User: The target is a DUF6894 domain-containing protein from Methylobacterium, with this sequence: MPRFFFSVHNGRSELDTEGTELTSHHAARLAAVHMAGELLRDEAYQPMHGDAWRLEVLDETSRLVCCVEVNVSEPGTDR

The starting binder is a nanobody: DVQLQASGGGSVQAGGSLRLSCVASQNLSSLLFMGWYRQVPGSQRERVALIMSKFIRYAGSVEGRFTISRDNAKNSIYLQMNNLKPEDSAVYYCRAYNEEAYWGQGTQVTVSS

Co-folded model of the target and the binder:
Amino acid sequence: MPRFFFSVHNGRSELDTEGTELTSHHAARLAAVHMAGELLRDEAYQPMHGDAWRLEVLDETSRLVCCVEVNVSEPGTDR
Amino acid sequence: DVQLQASGGGSVQAGGSLRLSCVASQNLSSLLFMGWYRQVPGSQRERVALIMSKFIRYAGSVEGRFTISRDNAKNSIYLQMNNLKPEDSAVYYCRAYNEEAYWGQGTQVTVSS
């Protein structure tokens, strides 16, 4: 089965060097959404205004499969 | 399909320690994330600790007292619970995710004053 690496970037990078076997790239993209959802339940990953974090999924050749970026914006803070 | 077997619950005095274990029926390297949840009767299930690959997170109420770890050779994750308090009393469940979510049966933890 293909192996995917789920790395989190939230002020600093936490890289996944072990990886997880999943059935397909589609399964990896769905898993990324589920993982991001679990992270959002964590107080440290509930972004405040101006804070953002992202979850990047790479395959075994280090190609980007999926990126989930989470931002919170407040009205009237454009630019 | 993933089957999870949780154990290690029991009764303990406040300030004491317990170690919960959860054995998975699959290789842990095929599980995206695993964690511990707890539930008091009449309340929703609360996330206690989560491990995703190398990424570990704890509920604020247990940070510094509880430690999640895994042993891939034994297909197991553990929750070391130190300095237990009466409010830690609950049924503890392990959970795993690999394209679907899987739950273990609960193990009761009771902390008396």

How does it sit on the target?

Model: The structures and binding outcomes here are computational estimates, and none has been measured. Residues are numbered sequentially along each chain, not by an antibody scheme.

The binder's Leu32, Phe33, Met52 and Tyr97 cover a helical face of the target that includes Ala31, His34, Met35 and Leu39. Binder Tyr37, Arg47 and Arg95 converge on target Glu38. Toward the edges, binder Phe55 rests against target Glu14, and binder Glu99 hydrogen-bonds to target Thr23.

User: What does Ala101Asp do in the binder's CDR3?

Model: It is predicted to strengthen binding, and this mutant becomes the parent sequence. Neither alanine nor aspartate keeps a contact with the target. Binder Glu99 gains packing against target Thr23, so the effect may be indirect, but the contacts give no clear explanation.

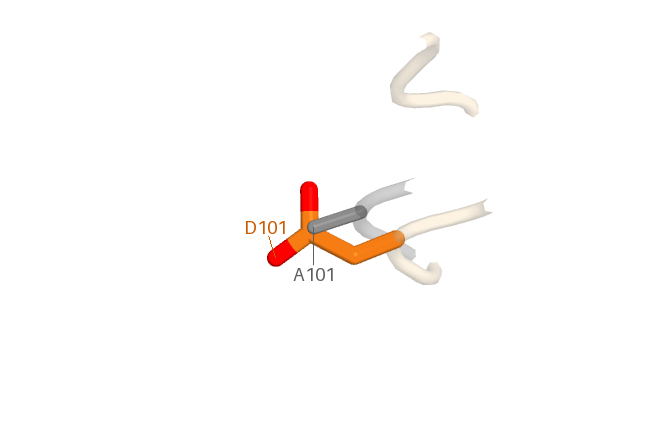
Ala101Asp is shown with the old side chain gray and the new one orange; target residues, blue in close-ups, are too distant to appear here. In every panel, a dashed line is a polar contact in that particular model; the text follows the consensus of the predictions, so the two can differ.

User: What about Phe33Lys + Met52Asp?

Model: This mutant is expected to be a much weaker binder. In the parent sequence, Phe33 lies against target His34, Met35 and Glu38, and Met52 against target Met35, Glu38 and Leu39. The mutant cannot be placed reliably. Burying charges on this partly hydrophobic face is probably costly, though neither replacement can be singled out.

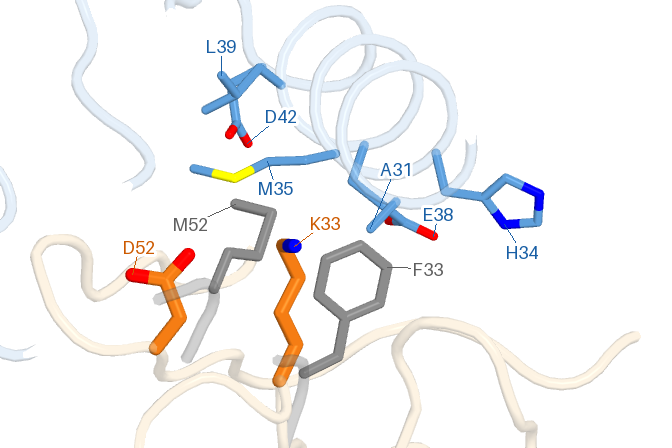
Phe33Lys + Met52Asp is laid onto the parent's pose, beside target His34, Met35, Glu38 and Leu39.

User: And Glu99Leu?

Model: The calculation disfavors it. Glu99, in CDR3, hydrogen-bonds to target Thr23, including its backbone. A leucine side chain cannot do that, and it settles against target Leu30 and Ala31, while binder Tyr97 loses its contact with that alanine. The new packing apparently does not repay the lost hydrogen bonds.

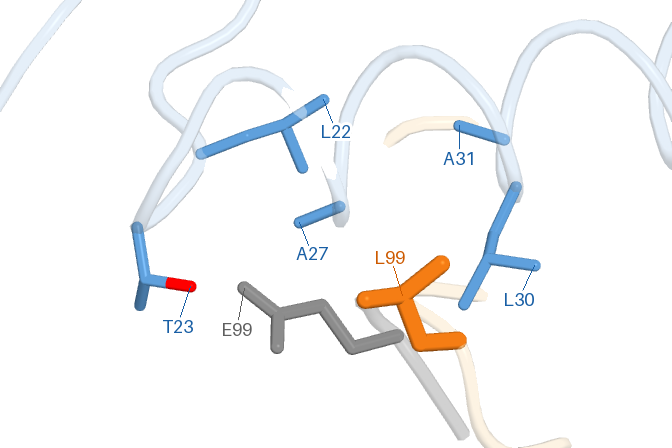
Glu99Leu is shown with target Thr23, Ala27, Leu30 and Ala31.

User: How does Leu50Phe + Glu99Met fare?

Model: The pair is predicted to weaken binding. Leu50, in CDR2, sits against target Glu38, whereas phenylalanine only grazes target Leu39. Met99 reaches target Ala27 and Leu30 but gives up the bonds to Thr23. That echoes the leucine mutant, although either replacement could contribute.

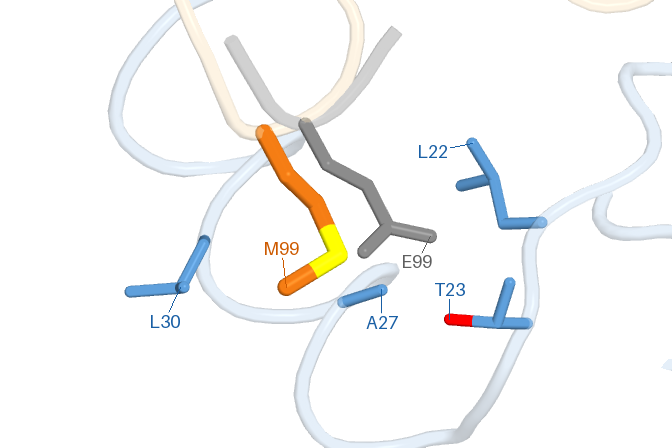
Glu99Met is shown near target Thr23, Ala27 and Leu30.

User: What happens with Leu32Trp + Phe55Met + Arg57Asn?

Model: Together they are predicted to be very harmful. In the parent sequence, Leu32 fits among target Phe6, Thr20 and Ala31, Phe55 meets target Val8, Glu14 and Met35, and Arg57 leans on target Asp42. No dependable arrangement emerges for the mutant. Tryptophan may be too large for the leucine's site, but it is not tested alone.

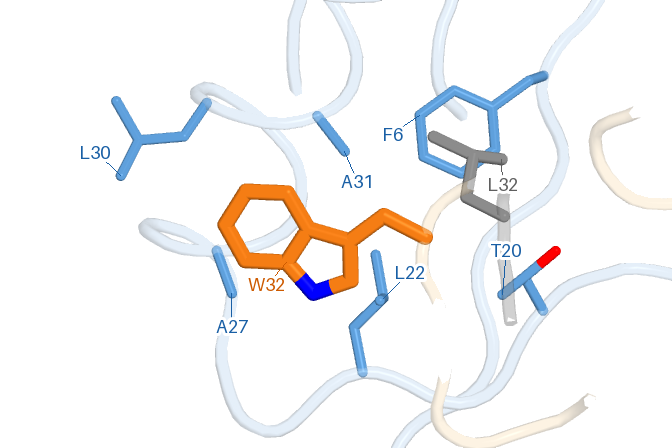
Leu32Trp is shown among target Phe6, Thr20, Leu22 and Ala31.

User: And Ser29Asp + Arg95His + Glu99His?

Model: This combination is strongly disfavored by the calculation. Each original residue makes a polar link: Ser29 backbone to backbone with target Glu21, Arg95 by a salt bridge to target Glu38, and Glu99 by hydrogen bonds to target Thr23. The mutant's placement is uncertain, but mostly neutral histidine is probably a poor substitute for either charged residue.

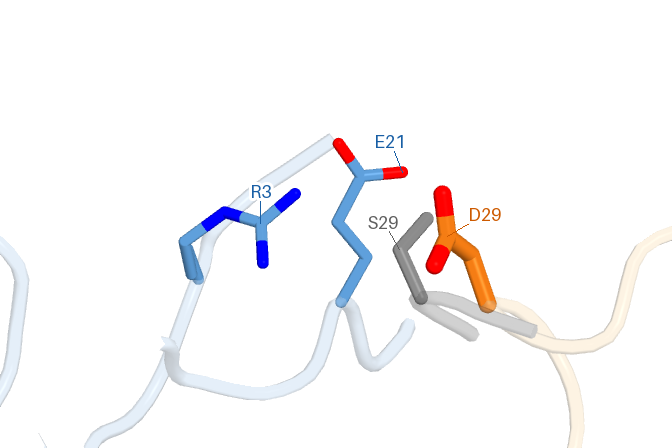
Ser29Asp is shown beside target Arg3 and Glu21.

User: What does Leu32Glu do by itself?

Model: It is predicted to weaken binding greatly. This CDR1 leucine nestles among target Phe6, Thr20 and Ala31, and with glutamate there is no convincing model of the complex. The likely reason is that a carboxylate would have to shed water to enter a largely nonpolar site.

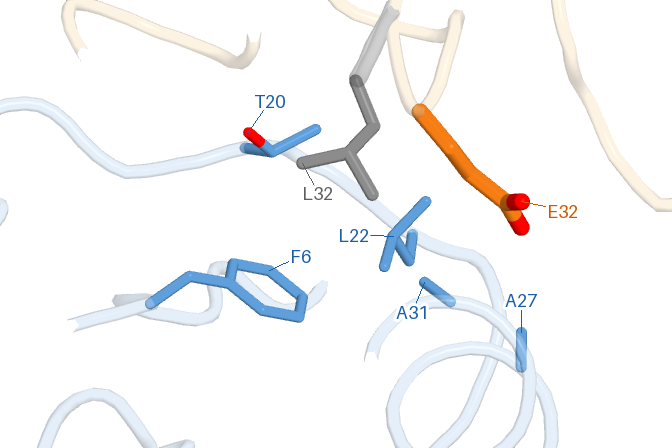
Leu32Glu is shown with target Phe6, Thr20 and Ala31.

User: How about Phe55Ile?

Model: It is predicted to be harmless but brings no clear gain, so the parent sequence keeps phenylalanine. Isoleucine holds this CDR2 position's contacts with target Val8 and Glu14 and loses Met35, while binder Arg57 gains a salt bridge to target Glu14. An aromatic ring seems dispensable here.

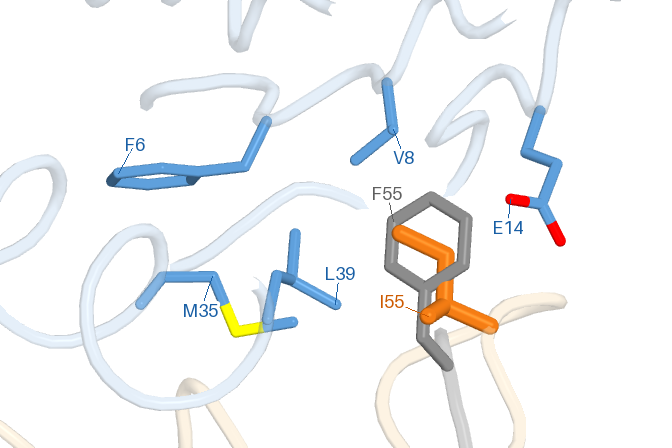
Phe55Ile is shown near target Val8, Glu14 and Met35.

User: What about Ser30Lys + Ser53Lys + Glu99Trp?

Model: The mutant is expected to be a weaker binder. Position 30 only skims the target with either residue. Lys53 trades serine's hydrogen bond to target Asp16 for a salt bridge and adds hydrogen bonds to target Gly19 and Thr20. Trp99, however, lies on target Ala27 and Leu30 without bonding to Thr23, a loss that may outweigh those additions.

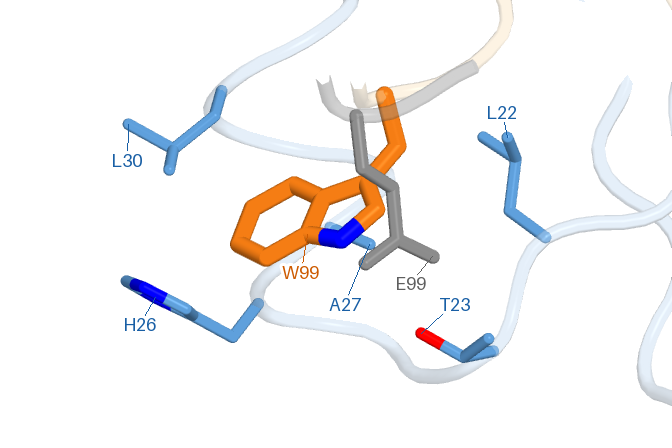
Glu99Trp is shown with target Thr23, Ala27 and Leu30.

User: And Phe33Thr?

Model: That replacement is predicted to be harmful. Threonine stays against target His34 and even hydrogen-bonds to it, but no longer covers target Met35 and Glu38 as the ring does. Neighboring binder Leu32 also loses target Thr20. The ring's broad surface appears to be worth more than the new bond.

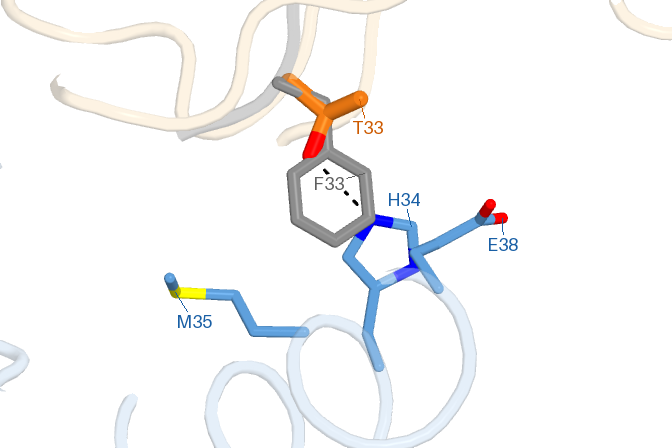
Phe33Thr is shown beside target His34, Met35 and Glu38.

User: What does Arg57Trp do?

Model: The calculation disfavors it. Both side chains rest on target Asp42, while elsewhere binder Met52 loses target Met35 and binder Tyr97 gains a hydrogen bond to target His34. A positive charge plausibly suits the acidic surroundings of position 57 better than a bulky neutral ring.

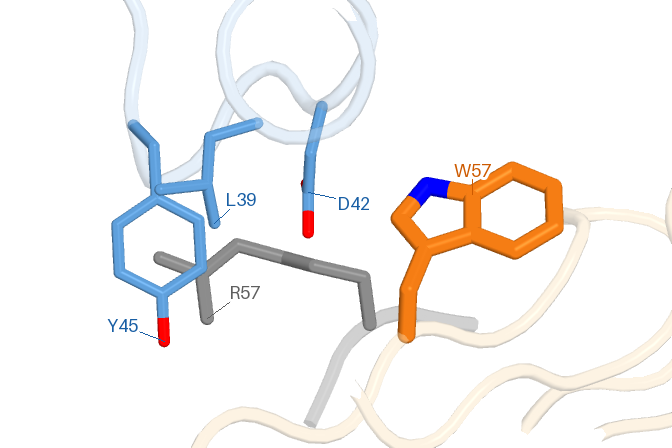
Arg57Trp is shown with target Leu39, Asp42 and Tyr45.

User: How does Met52Tyr fare?

Model: This mutant is expected to be a stronger binder, and Tyr52 joins Asp101 in the parent sequence. Tyrosine keeps methionine's packing with target Met35 and Leu39 and gives up Glu38, but it also reaches target Val8 and hydrogen-bonds to target Glu14. A ring with a polar tip seems well matched to a hydrophobic patch bordered by an acid.

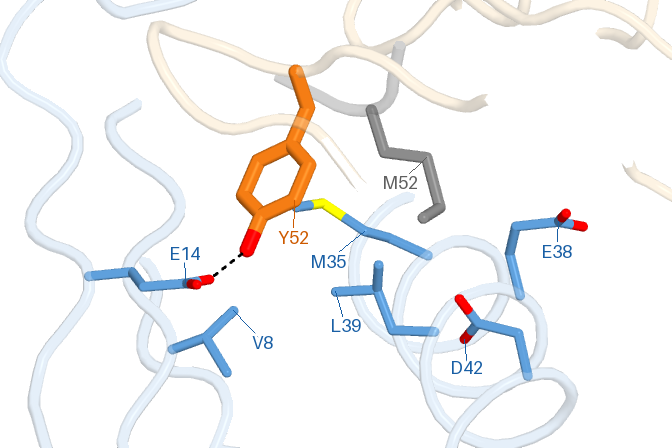
Met52Tyr is shown among target Val8, Glu14, Met35 and Leu39.

User: And Tyr52Phe?

Model: It is predicted to weaken binding sharply. Phenylalanine still touches target Met35 and Leu39, but the bond to Glu14 and the contact with Val8 disappear, along with some packing by binder Leu50, Ser53 and Glu99. Since only the hydroxyl is removed, that group probably both supplies a bond and holds the ring in place.

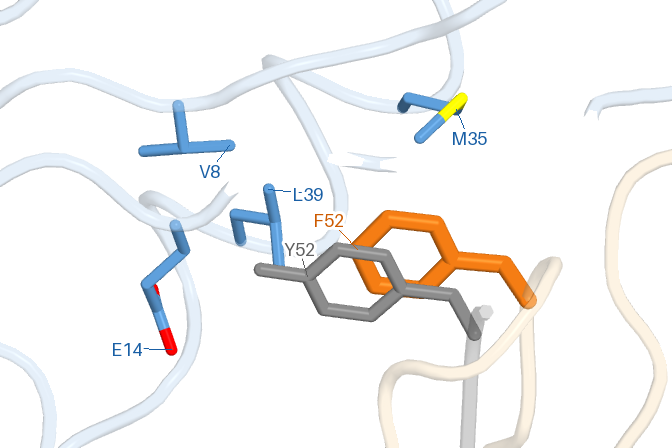
Tyr52Phe is shown with target Val8, Glu14, Met35 and Leu39.

User: What happens with Ser30Thr + Phe33Tyr + Tyr97Phe?

Model: The calculation favors this mutant, and all three replacements enter the parent sequence. Thr30, like serine, just brushes target Thr20 and Glu21, and Phe97 preserves the packing against target Ala31 and His34. Tyr33 hydrogen-bonds to target His34 while still covering Met35 and Glu38, combining what threonine and phenylalanine each offer. That may explain the gain, but it is not isolated, and binder Ser29 also picks up a backbone bond to target Glu21.

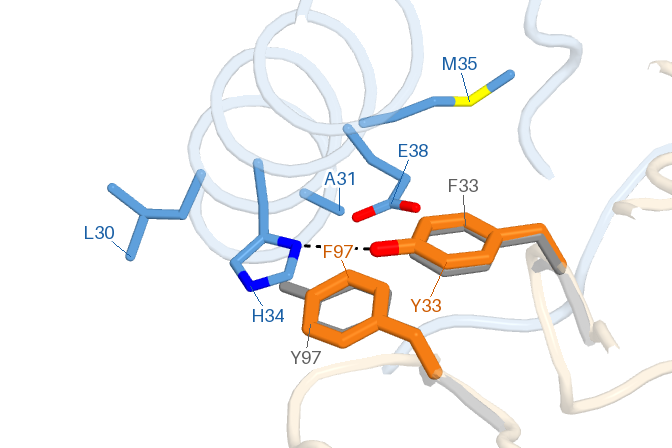
Phe33Tyr + Tyr97Phe is shown against target Ala31, His34, Met35 and Glu38.

User: What about Leu31Ile + Asn98Ser?

Model: The pair is predicted to be helpful and is carried into the parent sequence. Before and after, binder position 31 makes only glancing contact with target Thr20, as does position 98 with target Leu22 and Ala31. The contacts do not explain the improvement.

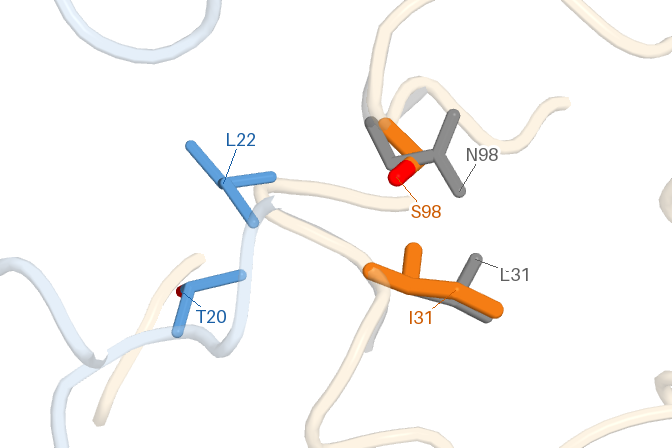
Leu31Ile + Asn98Ser is shown near target Thr20 and Leu22.

User: And Ser29Lys + Ile31Thr?

Model: A weaker binder is expected. Ser29's backbone hydrogen bond to target Glu21 is lost, and lysine finds no lasting partner. Thr31, like isoleucine, hardly meets target Thr20. Losing a backbone bond suggests a shift in CDR1, which either replacement might cause.

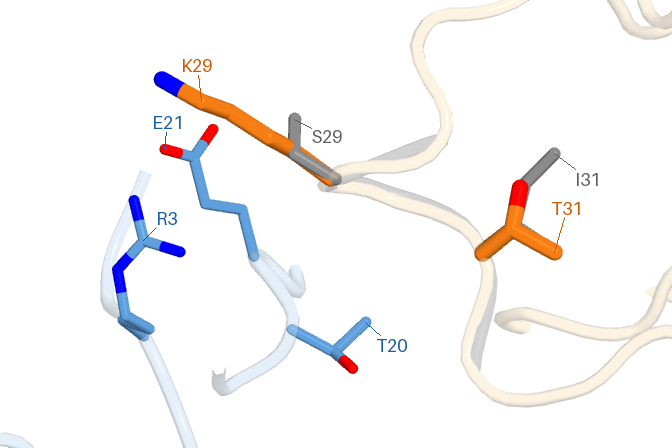
Ser29Lys + Ile31Thr is shown with target Arg3, Thr20 and Glu21.

User: How does Arg95Leu + Phe97Leu fare?

Model: It is predicted to weaken binding. Leu95 forfeits arginine's salt bridge to target Glu38 and makes no stable contact in its place, while Leu97 meets target Ala31 and His34 as phenylalanine does. The missing charge pair is the likelier cause, though the smaller side chain at 97 may matter too.

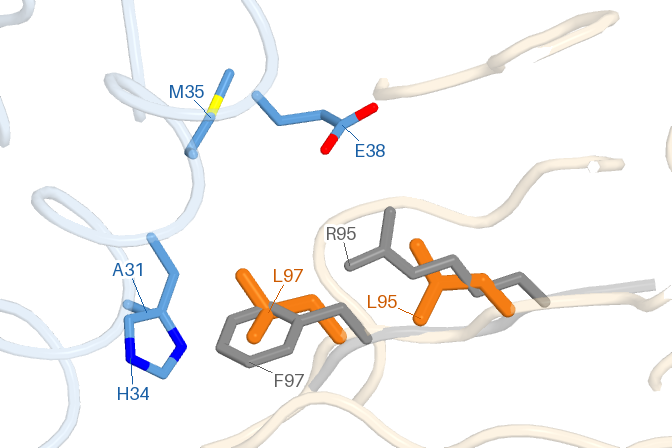
Arg95Leu + Phe97Leu is shown beside target Ala31, His34 and Glu38.

User: Which design comes out best overall?

Model: It carries Ser30Thr + Leu31Ile + Phe33Tyr + Met52Tyr + Tyr97Phe + Asn98Ser + Ala101Asp. Its interface is modelled with confidence, and it is expected to be a much stronger binder than the starting design.

Its sequence is: DVQLQASGGGSVQAGGSLRLSCVASQNLSTILYMGWYRQVPGSQRERVALIYSKFIRYAGSVEGRFTISRDNAKNSIYLQMNNLKPEDSAVYYCRAFSEEDYWGQGTQVTVSS

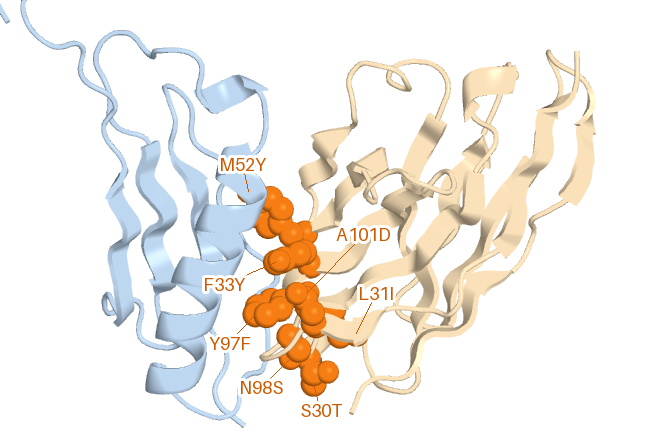
The whole complex is shown with the target pale blue, the binder pale orange and the side chains that differ from the start as orange spheres.

User: What does this target want from a binder?

Model: The predictions favor a hydrophobic center with well-placed polar groups around it. On the binder, that means a medium nonpolar side chain at 32, a ring at 97, and tyrosines at 33 and 52 that cover target Met35 while bonding to target His34 and Glu14, respectively. The case for the hydroxyl is clearest at 52. Around this center, they favor keeping Arg95 opposite target Glu38, Arg57 near target Asp42, Glu99 bonded to target Thr23, and Ser29's backbone paired with target Glu21. Binder position 55 accepts phenylalanine or isoleucine, while framework Tyr37 and Arg47 engage target Glu38 but are never varied.

The predictions disfavor charge in the hydrophobic center, a small residue at 33, phenylalanine at 52, and hydrophobic side chains in place of Glu99 or Arg57.